A minibinder for a bacterial MerR family transcriptional regulator

The surface covered by the binder was a largely helical patch on a bacterial transcriptional regulator of the MerR family. Two neighbouring tyrosines, a histidine and a glutamine lay along one helix, with charged side chains around them. The binder was a helical miniprotein of 91 residues. All complexes described here were modeled, and every binding outcome is a prediction drawn from them rather than a measurement.

Target sequence: MRTSDILKKLNIPRHKLYYLEQKGYIKPKRIPMGELEAREYSDEEFRKLELIWKYLQSGFKHKIAYEKAMEEMESPKLKLDPQPQKTGPTESKT

Starting binder sequence: GEFEREALGILRRGDVDRTTARIFAEAVSILDQAPMSEAIYYRFMSRVISKIIEMERARTLRGKERVVREIVRLLERLRGEVREIAEAAAQ

This is the structural model for those sequences.
Amino acid sequence: MRTSDILKKLNIPRHKLYYLEQKGYIKPKRIPMGELEAREYSDEEFRKLELIWKYLQSGFKHKIAYEKAMEEMESPKLKLDPQPQKTGPTESKT
Amino acid sequence: GEFEREALGILRRGDVDRTTARIFAEAVSILDQAPMSEAIYYRFMSRVISKIIEMERARTLRGKERVVREIVRLLERLRGEVREIAEAAAQ
Repeated sequence: MRTSDILKKLNIPRHKLYYLEQKGYIKPKRIPMGELEAREYSDEEFRKLELIWKYLQSGFKHKIAYEKAMEEMESPKLKLDPQPQKTGPTESKT
Repeated sequence: GEFEREALGILRRGDVDRTTARIFAEAVSILDQAPMSEAIYYRFMSRVISKIIEMERARTLRGKERVVREIVRLLERLRGEVREIAEAAAQ
């Protein structure tokens, strides 16, 4: 996926995408094309960018948006049990 | 000029994020004045971003102001370079 595909799919402004790259939050593969350079985004980098952009649009600052994106990518519920729901009736201990 | 006064005014009110947004708006306005390849656009914009990060990292308001003034000079140089590209494209 190239820069133009990213811009079209996410409607993220170019300067915001390049800013994320220079801050180190997004690391596209740089492909030499003579004296020019293209950027290619893997599916994993695209998912990361999509999540960062979501959190930025929600009003989080760049570092926090990055941290939330990384947590969401690294914490799939694999599990044992999807969700323990119970907590309410017990309040017990206090 | 007007950009410098606006950017420094926002910065002095303590709003680094809006200062950055104002700098980006000026840079985008400059780079949109001429047709250029994505590679050239990135080269110009990355110089601006580098200075923005330097401004963000400065530990004092005076340090940030100094970098903003450096950004003003950078944008003036870019405006001249972009104007040359626009004039060449019109020939």

The binder met this patch with its second and third helices. In each round, a script made mutations in the best design so far, called the reference, beginning with the starting sequence.

1. Binder phenylalanine 24 was changed to methionine, and isoleucine 49 to serine. Phe24, in helix 2, had rested against target His15 and Tyr19, and Ile49, in helix 3, against target Tyr18, Tyr19 and Gln22. The pair was predicted to diminish binding and was dropped. The variant could not be placed reliably on the target. Loss of nonpolar contact was a plausible cause, though the two mutations could not be judged separately.

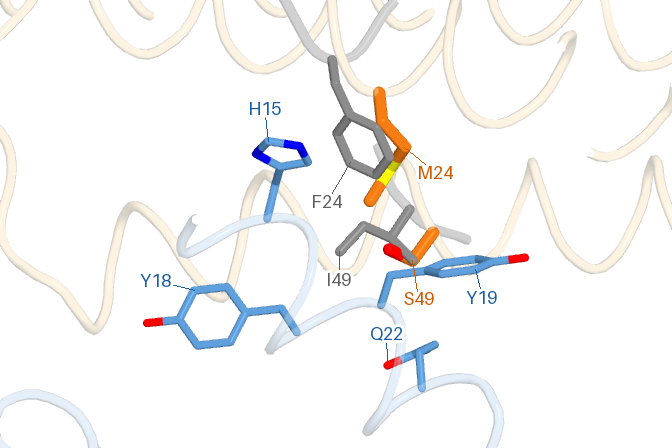
Phenylalanine 24 to methionine and isoleucine 49 to serine, with old side chains in gray, new ones in orange, and target His15, Tyr18, Tyr19 and Gln22 in blue. Throughout, dashed lines are the polar contacts of just the one model drawn; the text counts only contacts that most of the models share.

2. Isoleucine 49 to phenylalanine put an aromatic ring where the binder's branched side chain had met target Tyr18, Tyr19 and Gln22. This was predicted to diminish binding greatly, and Ile49 stayed. No dependable bound arrangement emerged, perhaps because the rigid ring did not fit the space beside the tyrosines.

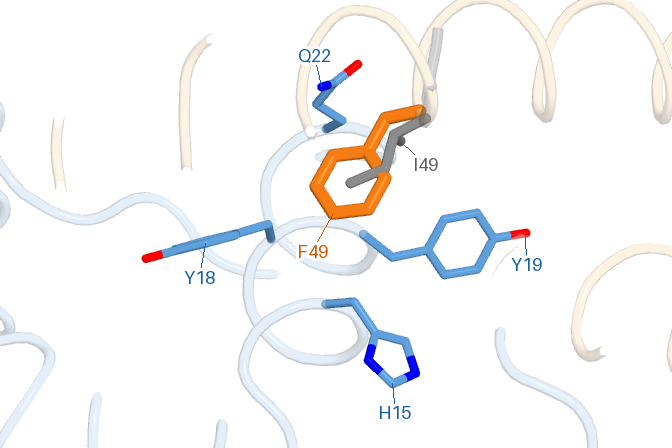
Isoleucine 49 to phenylalanine, overlaid on the reference pose beside target His15, Tyr18, Tyr19 and Gln22.

3. In binder helix 2, aspartate 17, which only grazed target Lys61, was mutated to glutamate. The change was predicted to boost binding and entered the reference. Glu17 lay against Lys61 and hydrogen-bonded to target His62, although binder Ala39 lost contact with target Leu36. The extra methylene probably let the same acidic group reach a partner that aspartate could not.

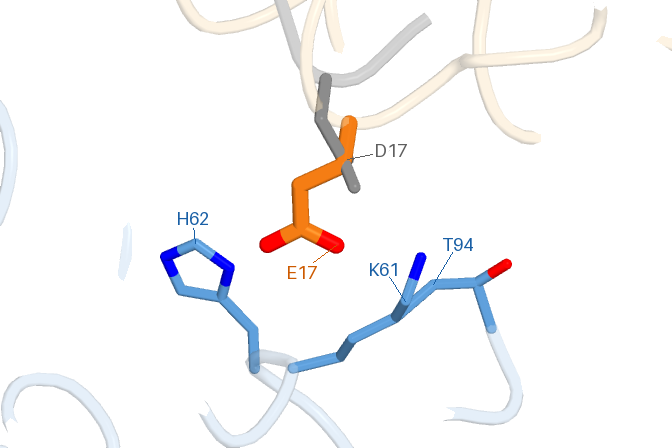
Aspartate 17 to glutamate, with target Lys61, His62 and Thr94.

4. Phenylalanine 24 to asparagine replaced the binder ring lying on target His15 and Tyr19 with a small amide. Predicted to diminish binding, it was set aside. Asn24 kept only the His15 contact. Binder Ala39, Ile40 and Met45 gained contacts, while Glu17, Val28 and Glu56 lost interactions. A short polar residue apparently could not span both target rings.

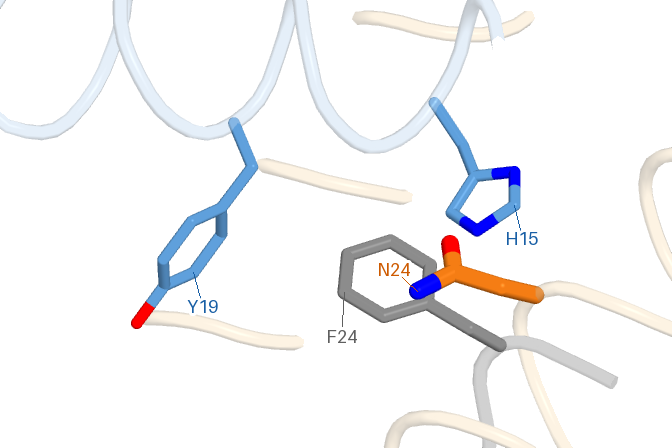
Phenylalanine 24 to asparagine, with target His15 and Tyr19.

5. Binder serine 50, a helix 3 residue hydrogen-bonded to target Gln22, was changed to aspartate. The mutation was predicted to diminish binding, so the reference stood. Asp50 hardly reached Gln22, and the bond from binder Glu17 to target His62 also disappeared. A hydroxyl can donate a hydrogen bond as well as accept one, which may have suited this spot better than a carboxylate.

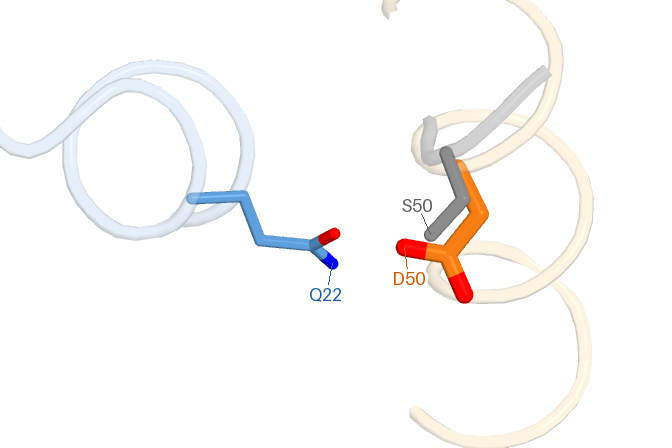
Serine 50 to aspartate, beside target Gln22.

6. Two mutations fell in binder helix 2: glutamate 17 to aspartate and aspartate 32 to asparagine. Glu17 had engaged target Lys61 and His62, whereas Asp32 had no lasting partner on the target. Together they were predicted to diminish binding, and neither was kept. Asp17 formed a salt bridge with Lys61 but lacked the His62 hydrogen bond, and Asn32 remained unengaged. This agreed with round 3, although an effect of Asn32 could not be excluded.

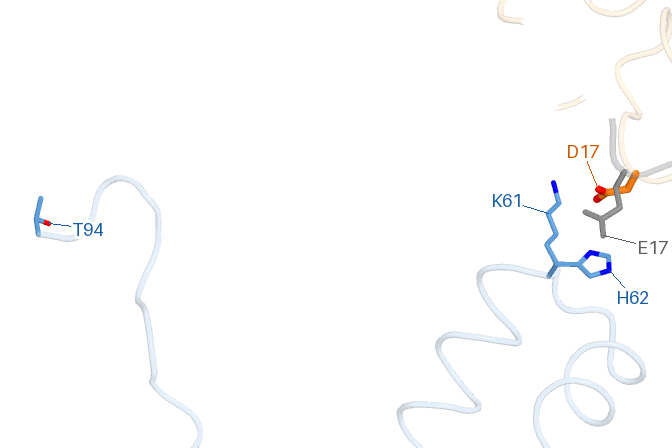
Glutamate 17 to aspartate, with target Lys61, His62 and Thr94.

7. Tyrosine 42 to arginine altered a residue in binder helix 3 that had leaned on target Tyr18 and Arg39 and hydrogen-bonded to the latter. Arginine was predicted to boost binding and was carried forward. It lay against both residues and added a salt bridge to target Glu21. Binder Met45 also gained contact with Tyr18, and binder Ser46 a hydrogen bond to target Gln22. These gains seemingly outweighed the cost of a positive charge near Arg39.

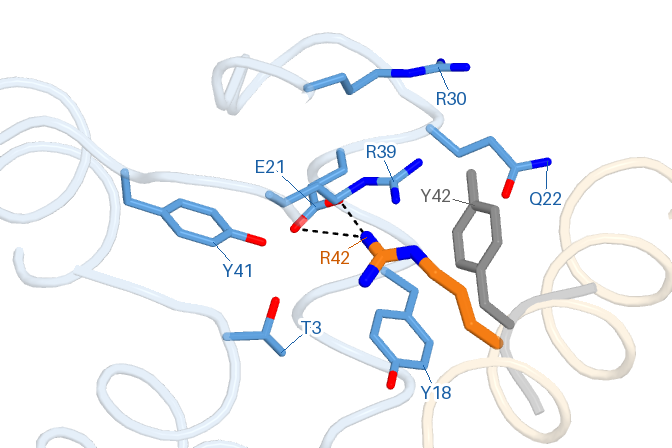
Tyrosine 42 to arginine, among target residues including Tyr18, Glu21, Gln22 and Arg39.

8. Glutamate 38 to histidine was combined with methionine 45 to glutamine, both in binder helix 3. Glu38 had only brushed target Arg14 and Tyr18, while Met45 had nestled against target His15 and Tyr18. The combination was predicted to diminish binding sharply and was discarded. Its position on the target was uncertain. A polar amide beside two aromatic rings may have been costly, but Gln45 was never tested alone.

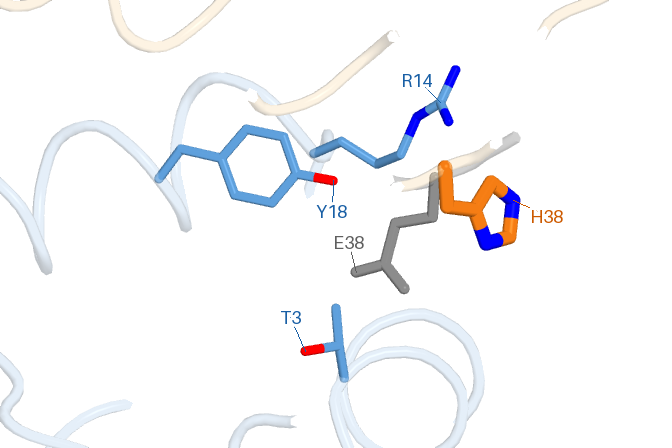
Glutamate 38 to histidine, superposed on the reference pose with target Thr3, Arg14 and Tyr18.

9. Further along helix 3, binder glutamate 56 was shortened to aspartate. It had made a hydrogen bond to target Tyr19 and a salt bridge to target Lys23. Predicted binding was essentially unchanged, and the reference kept Glu56. Asp56 preserved the salt bridge without the hydrogen bond, while binder Ile52 settled against Tyr19. Charge appeared to matter more than length here.

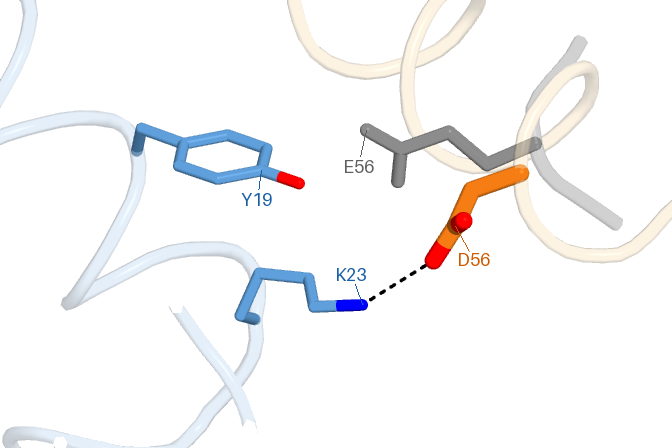
Glutamate 56 to aspartate, with target Tyr19 and Lys23.

10. Isoleucine 52 to valine trimmed a binder helix 3 residue that had only a glancing contact with target Tyr19. The trim was predicted to diminish binding and was not retained. Val52 had no persistent target contact. Binder Glu38 gained contact with target Tyr18, but binder Glu17 lost its hydrogen bond to target His62. Even marginal cover of Tyr19 may have helped, though the contacts gave no clear explanation.

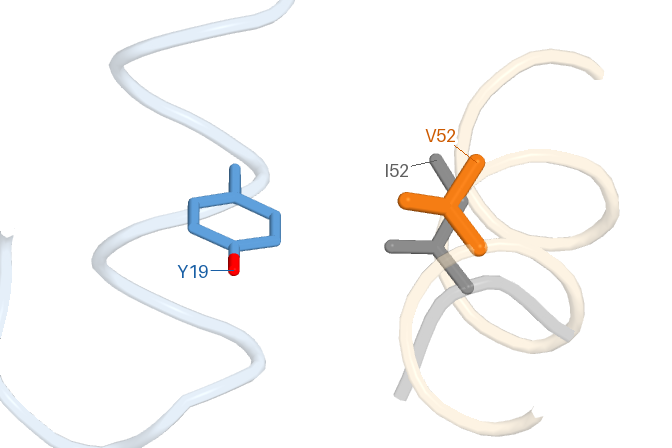
Isoleucine 52 to valine, beside target Tyr19.

11. Binder glutamate 38, in light contact with target Arg14 and Tyr18, was cut back to alanine. Binding was predicted to stay about the same, and the reference was unaltered. Ala38 skimmed the same two residues, suggesting that the glutamate had contributed little.

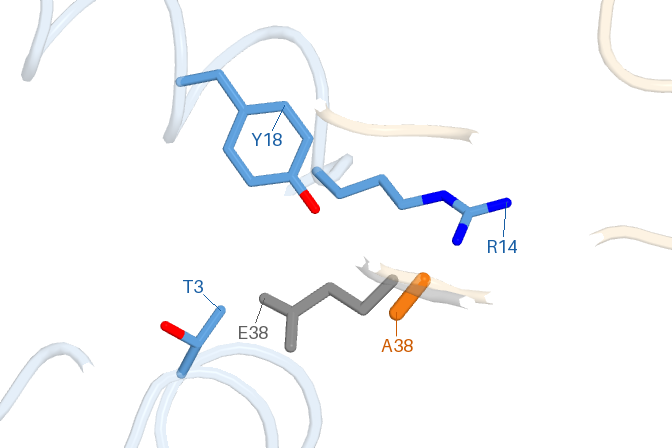
Glutamate 38 to alanine, with target Thr3, Arg14 and Tyr18.

12. This round paired glutamate 17 to phenylalanine with isoleucine 49 to leucine. Binder Glu17 had contacted target Lys61 and His62, and Ile49 had sat against target Tyr18, Tyr19 and Gln22. The mutations were predicted to diminish binding markedly and were rejected. Phe17 touched His62 without a hydrogen bond, Leu49 kept the neighbours of isoleucine, and binder Ser46 lost a hydrogen bond to Gln22. The missing polar bonds, the altered branching at position 49, or both could have been responsible.

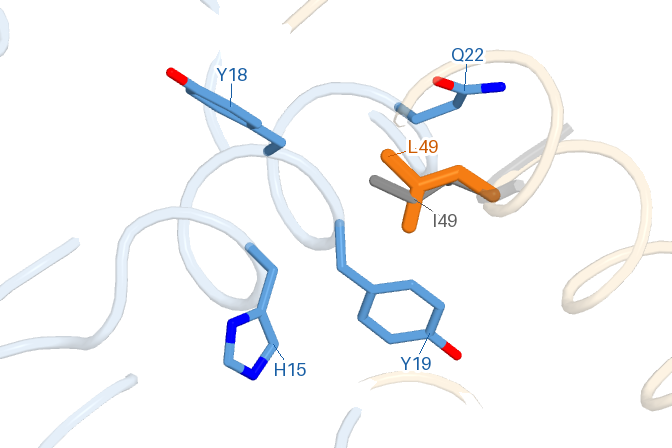
Isoleucine 49 to leucine, with target His15, Tyr18, Tyr19 and Gln22.

13. Isoleucine 49 to methionine offered target Tyr18, Tyr19 and Gln22 a flexible, unbranched binder side chain in place of their branched partner. It was predicted to diminish binding severely, and isoleucine remained. The model gave no trustworthy placement. Since phenylalanine had fared similarly, the site seemed to need a particular shape as well as nonpolar character.

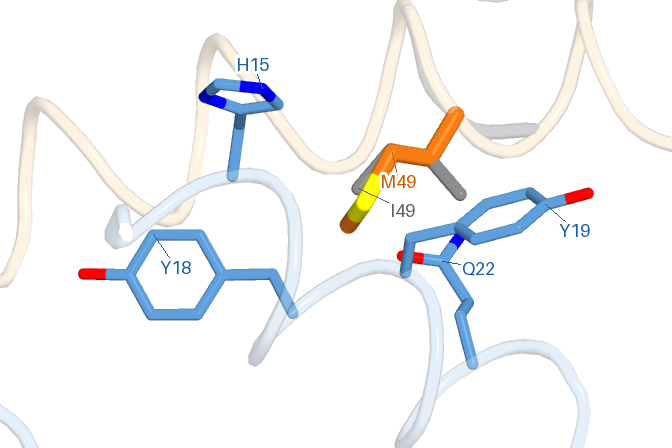
Isoleucine 49 to methionine, overlaid on the reference pose with target His15, Tyr18, Tyr19 and Gln22.

14. Glutamate 56 to lysine reversed the charge of the binder residue that had bonded to target Tyr19 and Lys23. The reversal was predicted to diminish binding greatly and was dropped. No reliable complex was obtained. Replacing a salt bridge with two nearby positive charges was the likely cause.

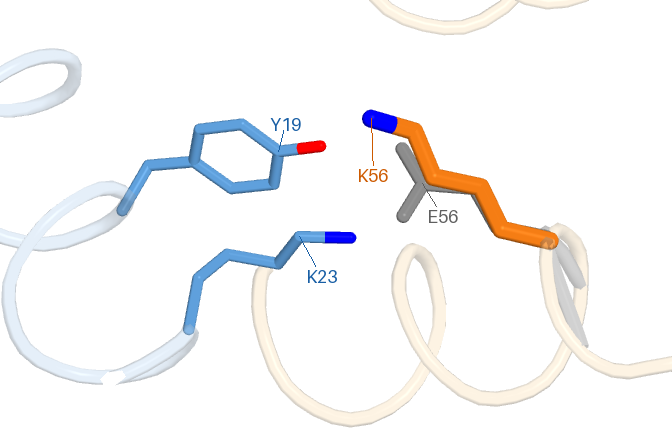
Glutamate 56 to lysine, superposed on the reference pose with target Tyr19 and Lys23.

15. Binder arginine 42, which lay on target Tyr18 and Arg39 and paired with target Glu21, was mutated to glutamate. This was predicted to diminish binding steeply, leaving Arg42 in place. Glu42 still touched Tyr18 and formed a salt bridge with Arg39, but the Glu21 pairing vanished, as did a hydrogen bond from binder Ser46 to target Gln22. The two salt bridges were apparently not interchangeable.

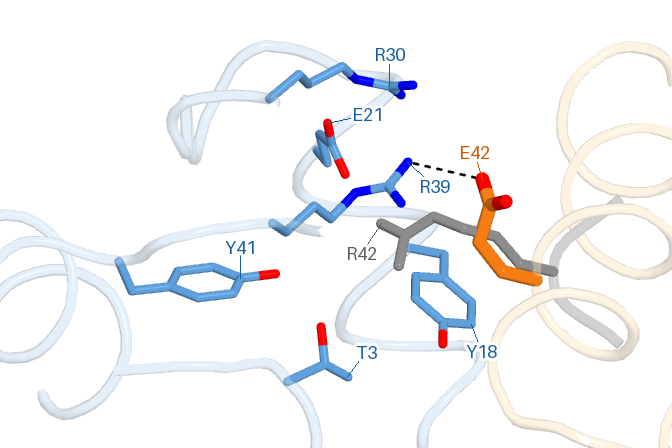
Arginine 42 to glutamate, among target residues including Tyr18, Glu21 and Arg39.

16. Glutamate 56 to leucine put a nonpolar side chain where the binder had made polar bonds to target Tyr19 and Lys23. Leucine was predicted to diminish binding by a wide margin and was not adopted. The variant found no convincing seat on the target. Read with rounds 9 and 14, this suggested that the position needed a negative charge, and that avoiding repulsion was not enough.

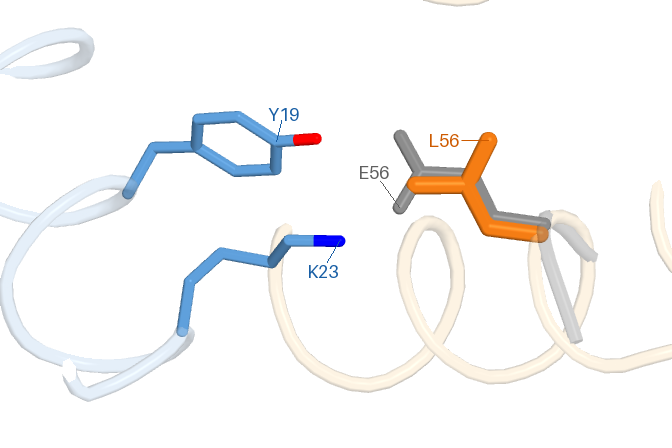
Glutamate 56 to leucine, overlaid on the reference pose with target Tyr19 and Lys23.

17. Arginine 42 to aspartate placed a short acid at the binder position that had contacted target Tyr18, Glu21 and Arg39. The mutation was predicted to diminish binding heavily, and the reference held. Asp42 touched Tyr18 and paired with Arg39, but hydrogen bonds were lost from binder Glu17 to target His62 and from binder Ser46 and Ser50 to target Gln22. Pairing with Arg39 may have drawn the binder away from its other partners.

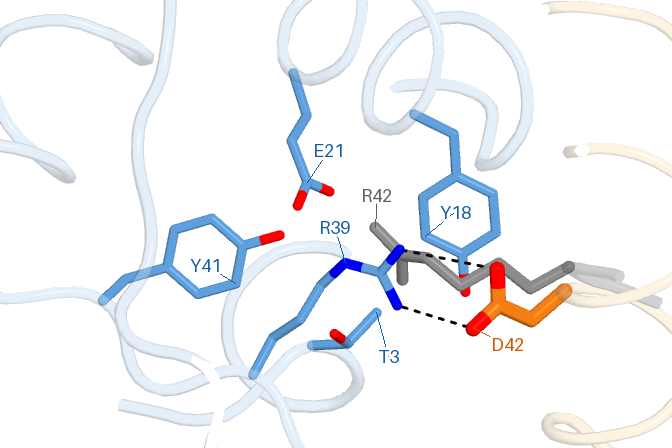
Arginine 42 to aspartate, among target residues including Tyr18, Glu21 and Arg39.

18. Phenylalanine 24 to leucine came together with glutamate 38 to aspartate. Binder Phe24 had covered target His15 and Tyr19, and Glu38 had grazed target Arg14 and Tyr18. The pair was predicted to boost binding, and both joined the reference. Leu24 kept both ring contacts, and Asp38 formed a salt bridge with Arg14. Binder Thr20 also came to rest on Tyr19, and binder Glu17 on target His62. Leucine may have let helix 2 sit closer, and the shorter acid may have been better aligned, but neither mutation could be credited alone.

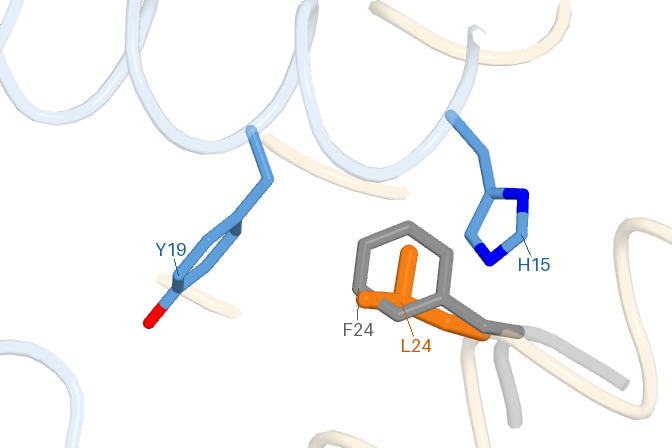
Phenylalanine 24 to leucine, with target His15 and Tyr19.

19. Arginine 42 to tyrosine restored the binder's original residue where arginine had touched target Tyr18 and Arg39 and bridged to target Glu21. The reversion was predicted to diminish binding greatly and was discarded. Tyr42 lay against all three and hydrogen-bonded to target Arg30, and nearby binder residues gained contacts with target Thr3 and Leu36. However, the salt bridge was gone, binder Ser46 and Ser50 lost hydrogen bonds to target Gln22, and binder Glu17 no longer rested on target His62. As in round 7, pairing with Glu21 seemed to support the bonding to Gln22.

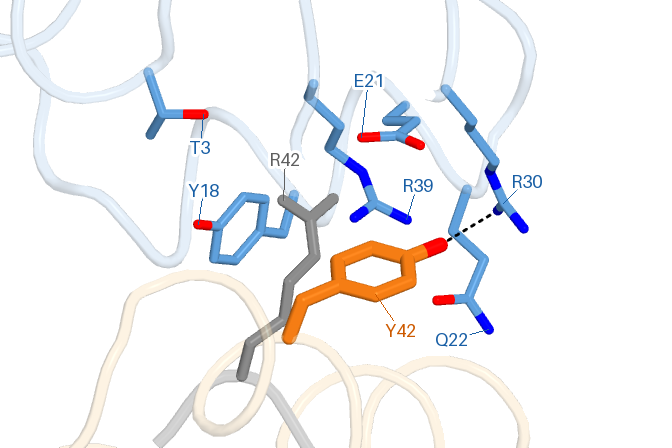
Arginine 42 to tyrosine, among target residues including Tyr18, Glu21, Arg30 and Arg39.

The best design was the reference established in round 18. It carried aspartate 17 to glutamate, phenylalanine 24 to leucine, glutamate 38 to aspartate and tyrosine 42 to arginine. Together these were predicted to boost binding greatly over the starting design, and the interface was modeled with confidence.

Final binder sequence: GEFEREALGILRRGDVERTTARILAEAVSILDQAPMSDAIYRRFMSRVISKIIEMERARTLRGKERVVREIVRLLERLRGEVREIAEAAAQ

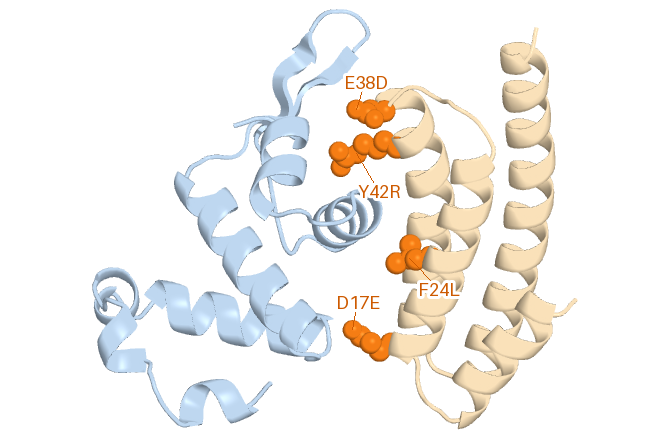
The whole final complex, with the target in pale blue, the binder in pale orange, and side chains that differ from the start as orange spheres.

For this target, the predictions favored well-fitted nonpolar side chains over its His15, Tyr18 and Tyr19. On the binder, that meant isoleucine at 49, a hydrophobic residue such as leucine at 24 that reached both His15 and Tyr19, and isoleucine rather than valine at 52. Binder Thr20, Val28, Tyr41, Met45 and Ile53 extended the contact surface, although none was tested alone.

Around that center, the predictions favored polar binder residues of suitable charge and reach: glutamate at 17 for target His62, arginine at 42 for target Glu21, serine at 50 alongside Ser46 for target Gln22, and either acid at 56 for target Lys23. Binder position 38 tolerated alanine, while aspartate there, introduced with Leu24, paired with target Arg14. The choices to avoid, by these predictions, were phenylalanine or methionine at 49, asparagine at 24, aspartate at 50, lysine or leucine at 56, and tyrosine or an acid at 42, even though target Arg39 offered an acid a salt bridge.